Recognizing a strand edge and its neighbouring surface on FabZ

The edge of a β-strand poses a double problem: a partner must satisfy its backbone hydrogen-bonding groups while also fitting the side chains around it. On bacterial FabZ, the 3-hydroxyacyl-[acyl-carrier-protein] dehydratase of fatty acid synthesis, those side chains are a mixture of aromatic, aliphatic and charged. Here an 85-residue minibinder is mutated against this site, each round starting from the best design so far, the incumbent. All structures and binding changes come from a computational model that scores predicted interfaces, and none is measured.

Target sequence: MPDLDVNDVMRIIPHRFPMLMLDRVTEIRAFERAVGIKNVTINEPFFGGHFPGDPIMPGVLTIEAMAQTAAVLVIASMGAGLEGSPVYFMSVDRARFRRPIRPGHRLRLEVRLLRSRLGVYRFEGRASVDGALATEAQFGAKLVAD

Starting binder: GDVKVEVRELELKDGGRLRVRIEREVIGEDGDEVEFRFLVRREDDDDDDDDDNRMSITLVLPKMPEEVIQRELQHVLDYVQDAFN

Modelled complex:
Amino acid sequence: MPDLDVNDVMRIIPHRFPMLMLDRVTEIRAFERAVGIKNVTINEPFFGGHFPGDPIMPGVLTIEAMAQTAAVLVIASMGAGLEGSPVYFMSVDRARFRRPIRPGHRLRLEVRLLRSRLGVYRFEGRASVDGALATEAQFGAKLVAD
Amino acid sequence: GDVKVEVRELELKDGGRLRVRIEREVIGEDGDEVEFRFLVRREDDDDDDDDDNRMSITLVLPKMPEEVIQRELQHVLDYVQDAFN
């Protein structure tokens, strides 16, 4: 499947500034896996007070970025009829934060579909910087279709 | 290790409220990690098993100063509140 730029992402999922985390989605294999790309910059709103003198991206927002990548994977795999559909984040299991994520980092957000049933999806996600694992989790989401 | 529990209530913009149970446990071979479990549900849900009114988040963080941990927890609470608004 072709790589997706931010305009493609905004067509596929409903997220917008300041909650849209993805700049690109690449390496897409329908119903299998995808890679989201996020460039982390100093002027992002979540660096306010986190932490004085030591900006670190909050771990839960890295997980949100992986969830958005997973939503793009599922909706792009299903086709144009479901673009813009809401995806609700239901659970996060065993999220581990192994390395801090900082301004200047380019996040590679790998997600892999583990299973799906009746619009409920479960994923494995791994976020890395320069090939080093920073965050990993499993998480569940629900696609709401009319 | 010992599981420590706290409960927070978050107000939603429609006047509803969330109850968030936060469980904390020191884990790992050397006691060098802390597991946090956030169990979220809308308040006044009288034993309904409505999955749409619930969320769970489990995080494993390295040991760090309590002030730093509390800021990370606050980001989770803000995220959860936004997700239900």

The binder's fourth strand initially pairs with the target's backbone at M90, V92 and A95. Its first helix lies across the target's H50, F51, P58, V60, E64 and F89. Binder residues E33 and D52 form salt bridges with target R96 and K142, respectively.

Round 1. L59A/E72Q/Y79T scores far below the starting design, which remains the incumbent. The model cannot place the variant reliably. Previously, strand residue L59 lay against target F97, while on the helix E72 hydrogen-bonded to target H50 and the G59 backbone, and Y79 covered target V60 and F89 and bonded to E64. Shrinking two side chains and neutralizing another could weaken both elements, but their shares cannot be separated.

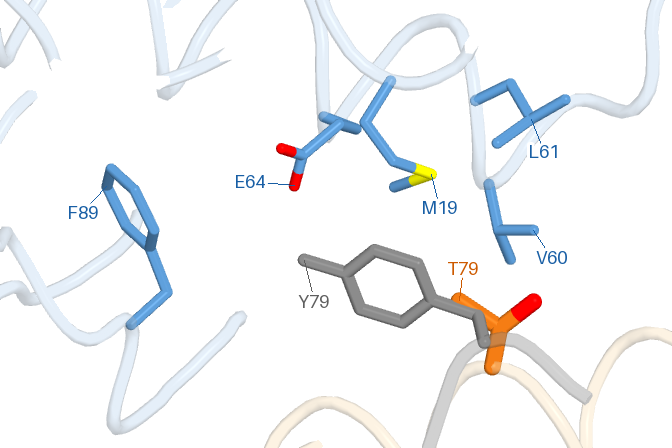
Y79T beside target M19, V60, L61, E64 and F89, with the old side chain gray, the new one orange and the target blue. These views use one predicted model apiece and draw its polar contacts as dashes; the text goes by what most predictions agree on, which may be fewer bonds.

Round 2. L61F gives a far better predicted binder and becomes the incumbent. Both side chains meet target F97 from the fourth strand, but a phenyl ring probably offers that aromatic partner a better-matched surface. The strand pairing also extends, with binder V60 now bonding to the F97 backbone. Elsewhere, binder D51 reaches target M90, and binder D52 loses its salt bridge.

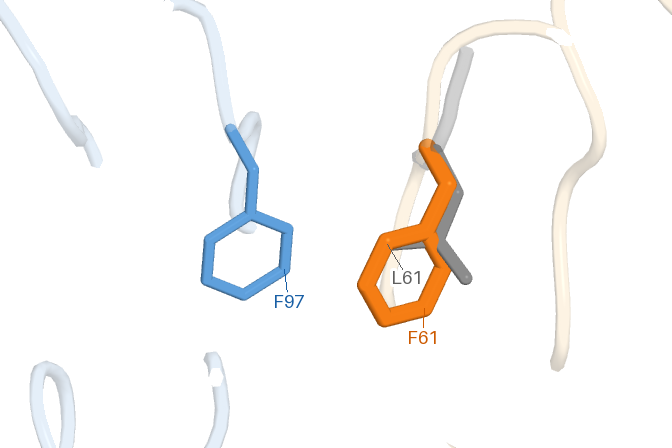
L61F and target F97.

Round 3. T58F scores level with the incumbent and is not kept. This strand position bonds to target V92, R94 and A95 through its backbone, which either residue can do. The ring retains contact with target R94 and adds D93, polar neighbours that apparently offer it little reward.

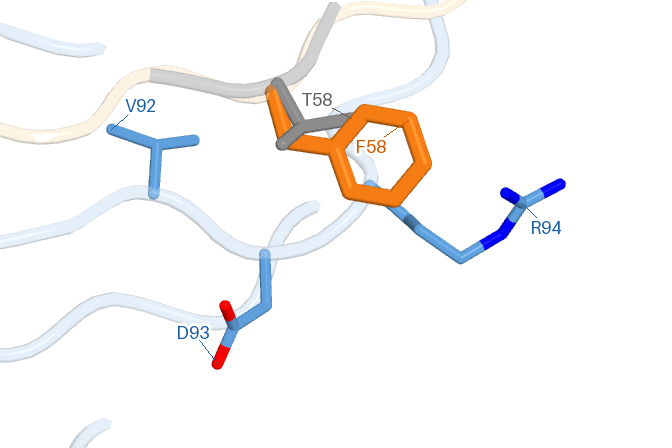
T58F with target V92, D93 and R94.

Round 4. With F61Y, predicted binding is essentially unchanged, and phenylalanine stays. Tyrosine rests against target F97 as its predecessor does, and the hydroxyl finds no hydrogen-bond partner on the target. The ring seems to be what matters.

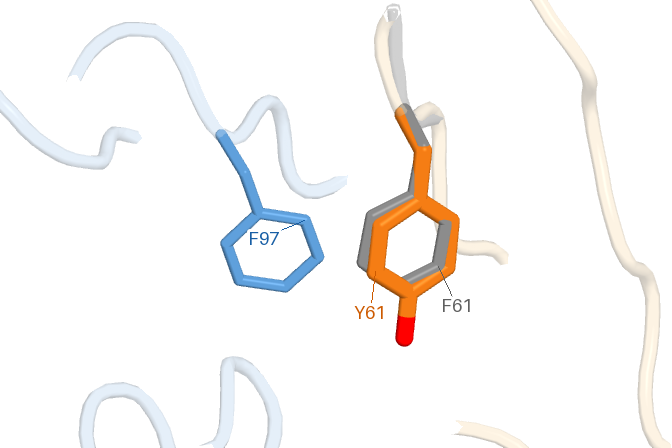
F61Y next to target F97.

Round 5. L59K is a far poorer predicted binder and is discarded. No dependable binding arrangement emerges. The leucine contacts target F97 in largely nonpolar surroundings, where a lysine would probably have to shed water from its charged tip without compensation.

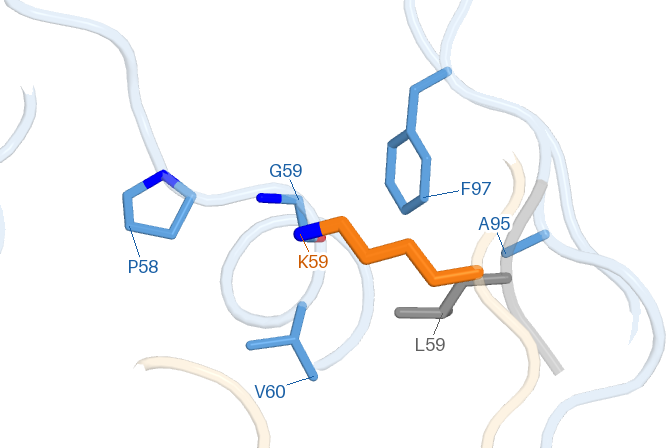
L59K, overlaid on the earlier design's pose, among target P58, G59, V60, A95 and F97.

Round 6. S56T/V60T/E72Q falls far below the incumbent and is dropped. Its position on the target is uncertain. In the incumbent, binder S56 and V60 supply strand pairing, the valine also leans on target R96, and binder E72 bonds to the target's G59 backbone. Threonine could in principle preserve the pairing, which casts suspicion on E72Q, shared with round 1, though that mutation is not isolated.

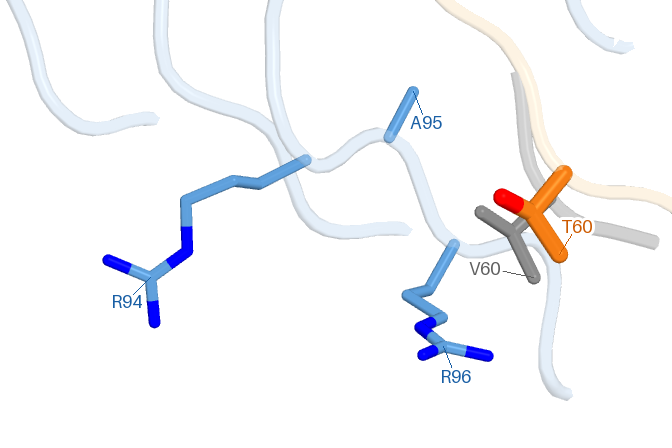
Binder V60T alongside target R94, A95 and R96.

Round 7. E72R also scores far below the incumbent and is set aside. The glutamate's hydrogen bond to the target's G59 backbone disappears, and arginine only grazes target F51. A carboxylate can accept a bond from a backbone NH, whereas arginine's side chain is a donor, a likely reason for the loss. Binder H75 gains a bond to target H50 but leaves P58, and binder V60 and R71 lose their bonds to the target backbone at F97 and G49, respectively.

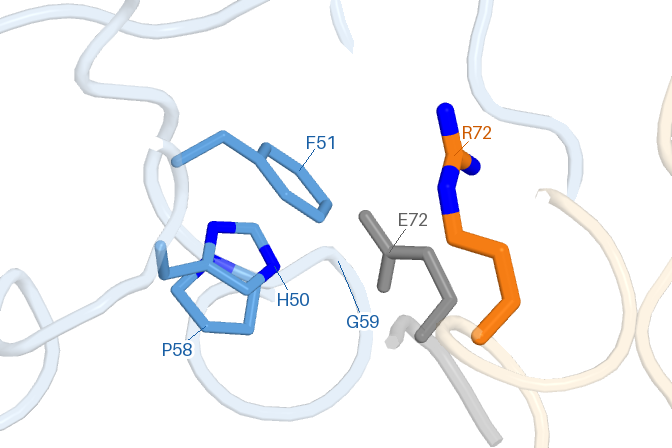
E72R with target H50, F51, P58 and G59.

Round 8. E33F/F61L/P62K makes a much poorer predicted binder and is rejected. The model finds no trustworthy pose. The mutations remove the third-strand acid that pairs with target R96, undo the gain of round 2, and replace a proline at the fringe of target F97. Since the starting design docks with leucine at 61, the reversion alone is unlikely to explain this.

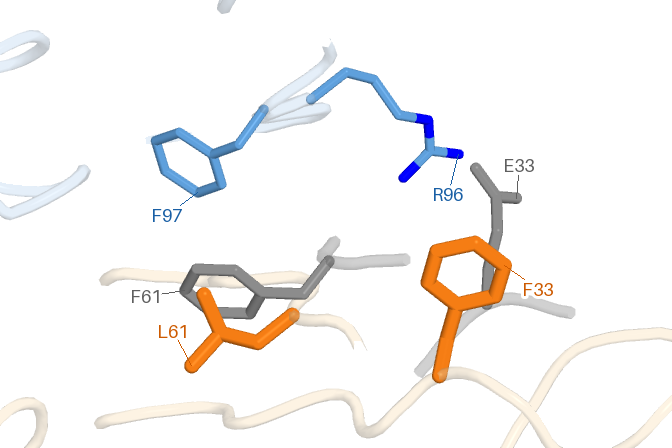
F61L and E33F near target F97 and R96.

Round 9. E35D/D52E/V60Y scores far below the incumbent, which stands. Again the complex is poorly defined. Binder E35 had formed a salt bridge with target R94, while D52 only brushed target K142. A shorter acid might fall short of the arginine, and tyrosine at binder position 60 might crowd target R96, but neither idea is tested alone.

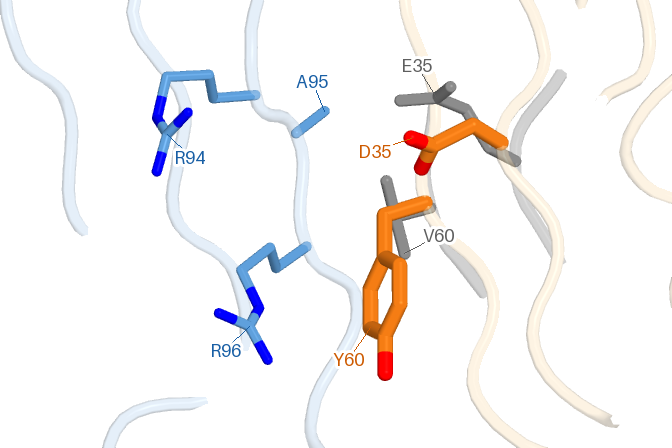
Binder V60Y and E35D beside target R94, A95 and R96.

Round 10. V68Y scores above the incumbent and replaces it. Valine at this helix position contacts target F51. Tyrosine keeps that contact and reaches far enough to hydrogen-bond to target D54. A ring with a polar tip appears well suited to a loop that presents an aromatic group near an acid.

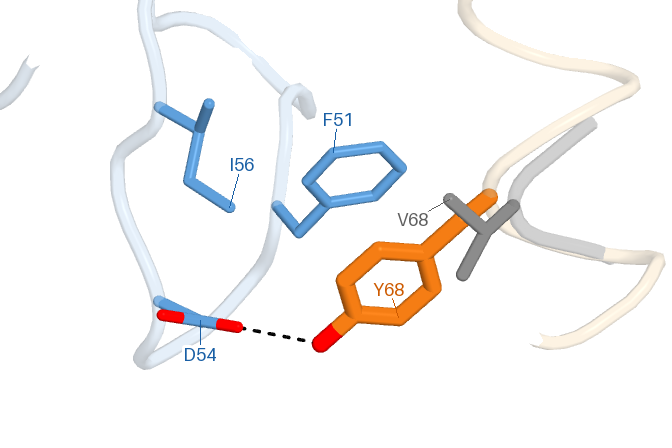
V68Y with target F51, D54 and I56.

Round 11. D52L makes no appreciable difference to the score and is not adopted. The loop aspartate has only a glancing contact with target K142. Leucine settles against target Y88 instead, and binder M55 gains contact with target F89. This peripheral position seems to accept either chemistry.

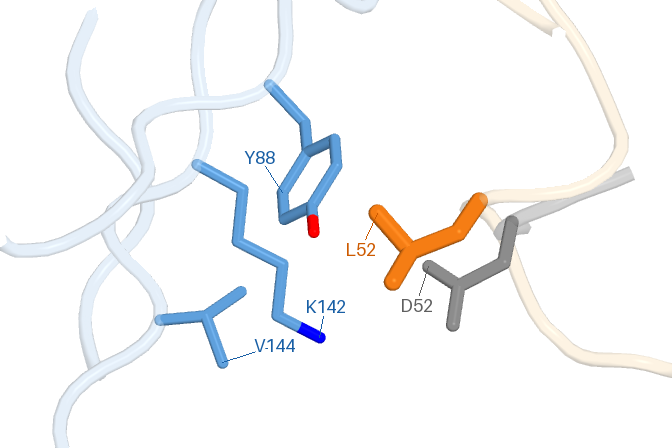
D52L near target Y88, K142 and V144.

Round 12. L59E/E67Q/Y79F is a poorer predicted binder and goes no further. Glutamate at 59 still touches target F97, but brings charge into nonpolar surroundings. Phenylalanine at 79 stays against target V60, E64 and F89, while losing the hydrogen bond to E64 and the contact with M19. Either could be costly, whereas E67Q gives up only a faint touch on target F51.

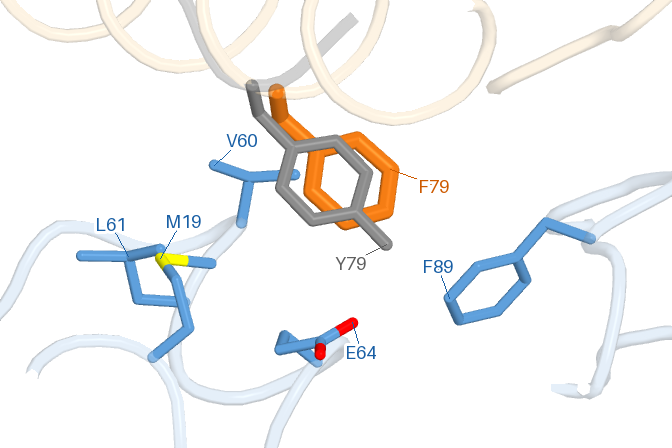
Y79F among target M19, V60, L61, E64 and F89.

Round 13. R54K/R71G/Y79W scores above the incumbent, and all three mutations are carried forward. Tryptophan preserves the hydrogen bond to target E64, presumably through its indole NH, and stays against target V60 and F89 while exchanging M19 for V92. Position 54 remains marginal to target M90, and glycine at 71 forfeits arginine's bond to the target's G49 backbone and most of its contact with F51. The larger ring is a plausible source of the gain, but it is not isolated, and binder M55, V60 and Y68 also add contacts.

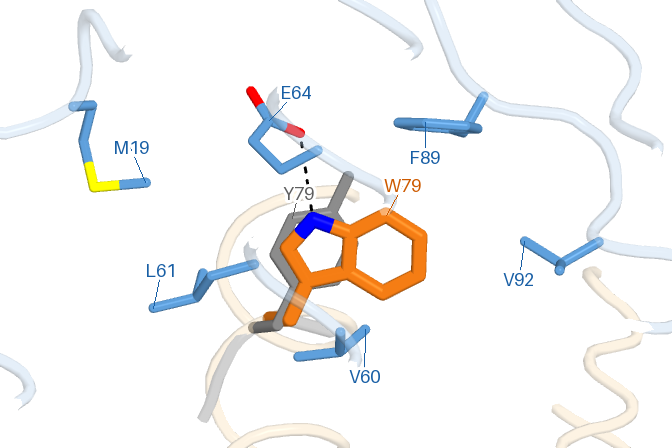
Y79W among target M19, V60, L61, E64, F89 and V92.

Round 14. R41E leaves the score about where it was, and arginine is retained. Neither residue makes a lasting target contact from this third-strand position, which probably explains why reversing the charge matters so little.

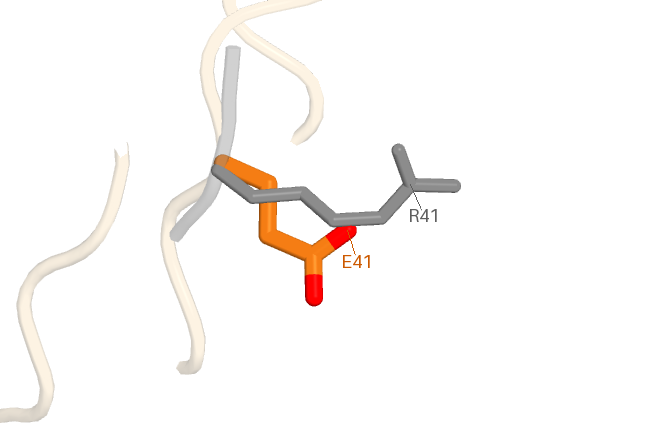
R41E, with no target residue close enough to be drawn.

Round 15. Predicted binding is far poorer with E35F/E72T/W79L, so the incumbent holds. The salt bridge to target R94 and the bond to the target's G59 backbone both vanish. Leucine at 79 cannot hydrogen-bond to target E64 and no longer reaches F89 or V92. A restored bridge to target K142 and new bonds from binder T58 to the target backbone evidently do not compensate for these combined losses.

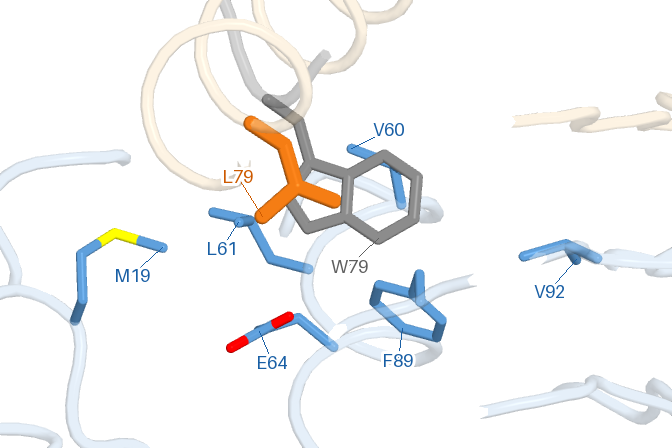
W79L with target M19, V60, L61, E64, F89 and V92.

Round 16. D52L/H75A/V76T scores on a par with the incumbent and is not taken up. Leucine again finds target Y88. On the helix, alanine at 75 keeps target P58 but loses F46 and H50, and threonine at 76 scarcely meets target V60. The contacts do not explain why these losses cost so little, and the positions may simply be tolerant.

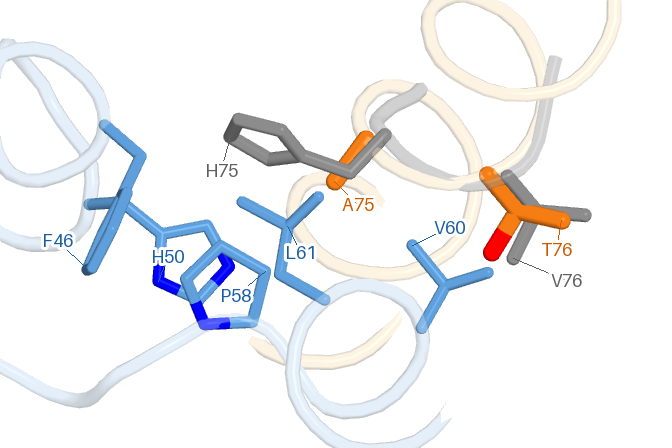
H75A and V76T near target F46, H50, P58, V60 and L61.

Round 17. E35K/K54R/L59F is neither a better nor a poorer predicted binder, and the incumbent is kept. Phenylalanine at 59 spreads beyond target F97 to V60, I63, V92 and A95. Meanwhile, lysine at 35 abandons the salt bridge, binder T58 and V60 lose side-chain contact with target R94, and position 54 stays marginal. Fuller hydrophobic packing may offset the losses, or both effects may be small.

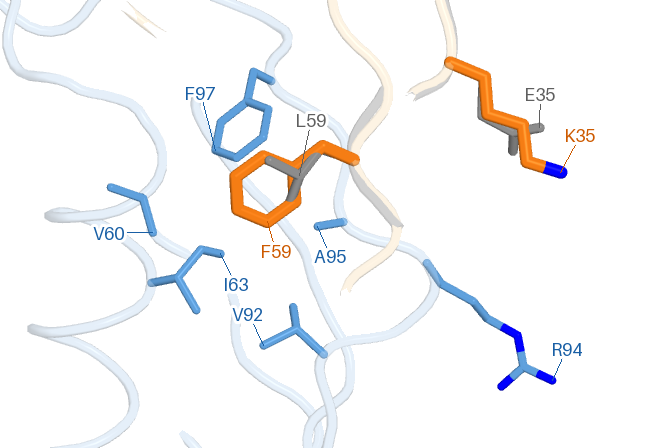
L59F and E35K with target V60, I63, V92, R94, A95 and F97.

The best design overall is that of round 13, carrying R54K/L61F/V68Y/R71G/Y79W. It scores far above the start, and its interface is predicted with confidence.

Final binder: GDVKVEVRELELKDGGRLRVRIEREVIGEDGDEVEFRFLVRREDDDDDDDDDNKMSITLVFPKMPEEYIQGELQHVLDWVQDAFN

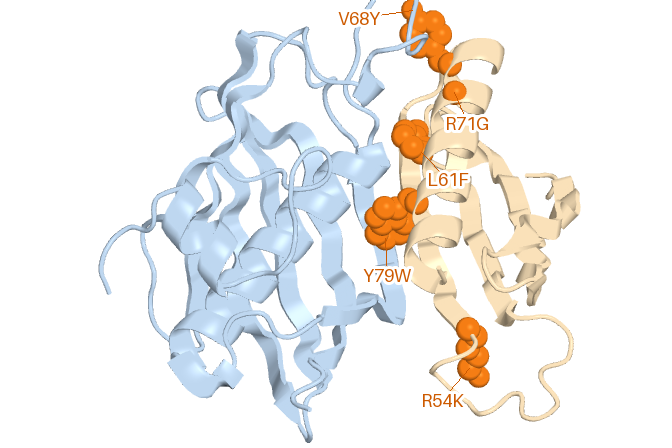
The final complex, with the target pale blue, the binder pale orange and the side chains that differ from the start as orange spheres.

The predictions favor a binder whose strand pairs, through positions 56, 58 and 60, with target V92, A95 and F97. Beside target F97, they favor an aromatic ring at binder position 61 and a sizeable hydrophobic residue at 59. On the binder's helix, they favor tyrosine at 68 for target F51 and D54, glutamate at 72 for the target's G59 backbone, and a large ring with a hydrogen-bond donor at 79 for target V60, F89 and E64. Binder glutamates 33 and 35 complement target R96 and R94, although their individual worth is unresolved.

Binder positions 41 and 52, the side chain at 58, and perhaps 75 and 76 allow some freedom. The changes to avoid are charge at 59 and replacement of the glutamate at 72, most clearly lysine at the former and arginine at the latter. Small residues at 79 are also suspect, though that evidence comes only from combined mutations.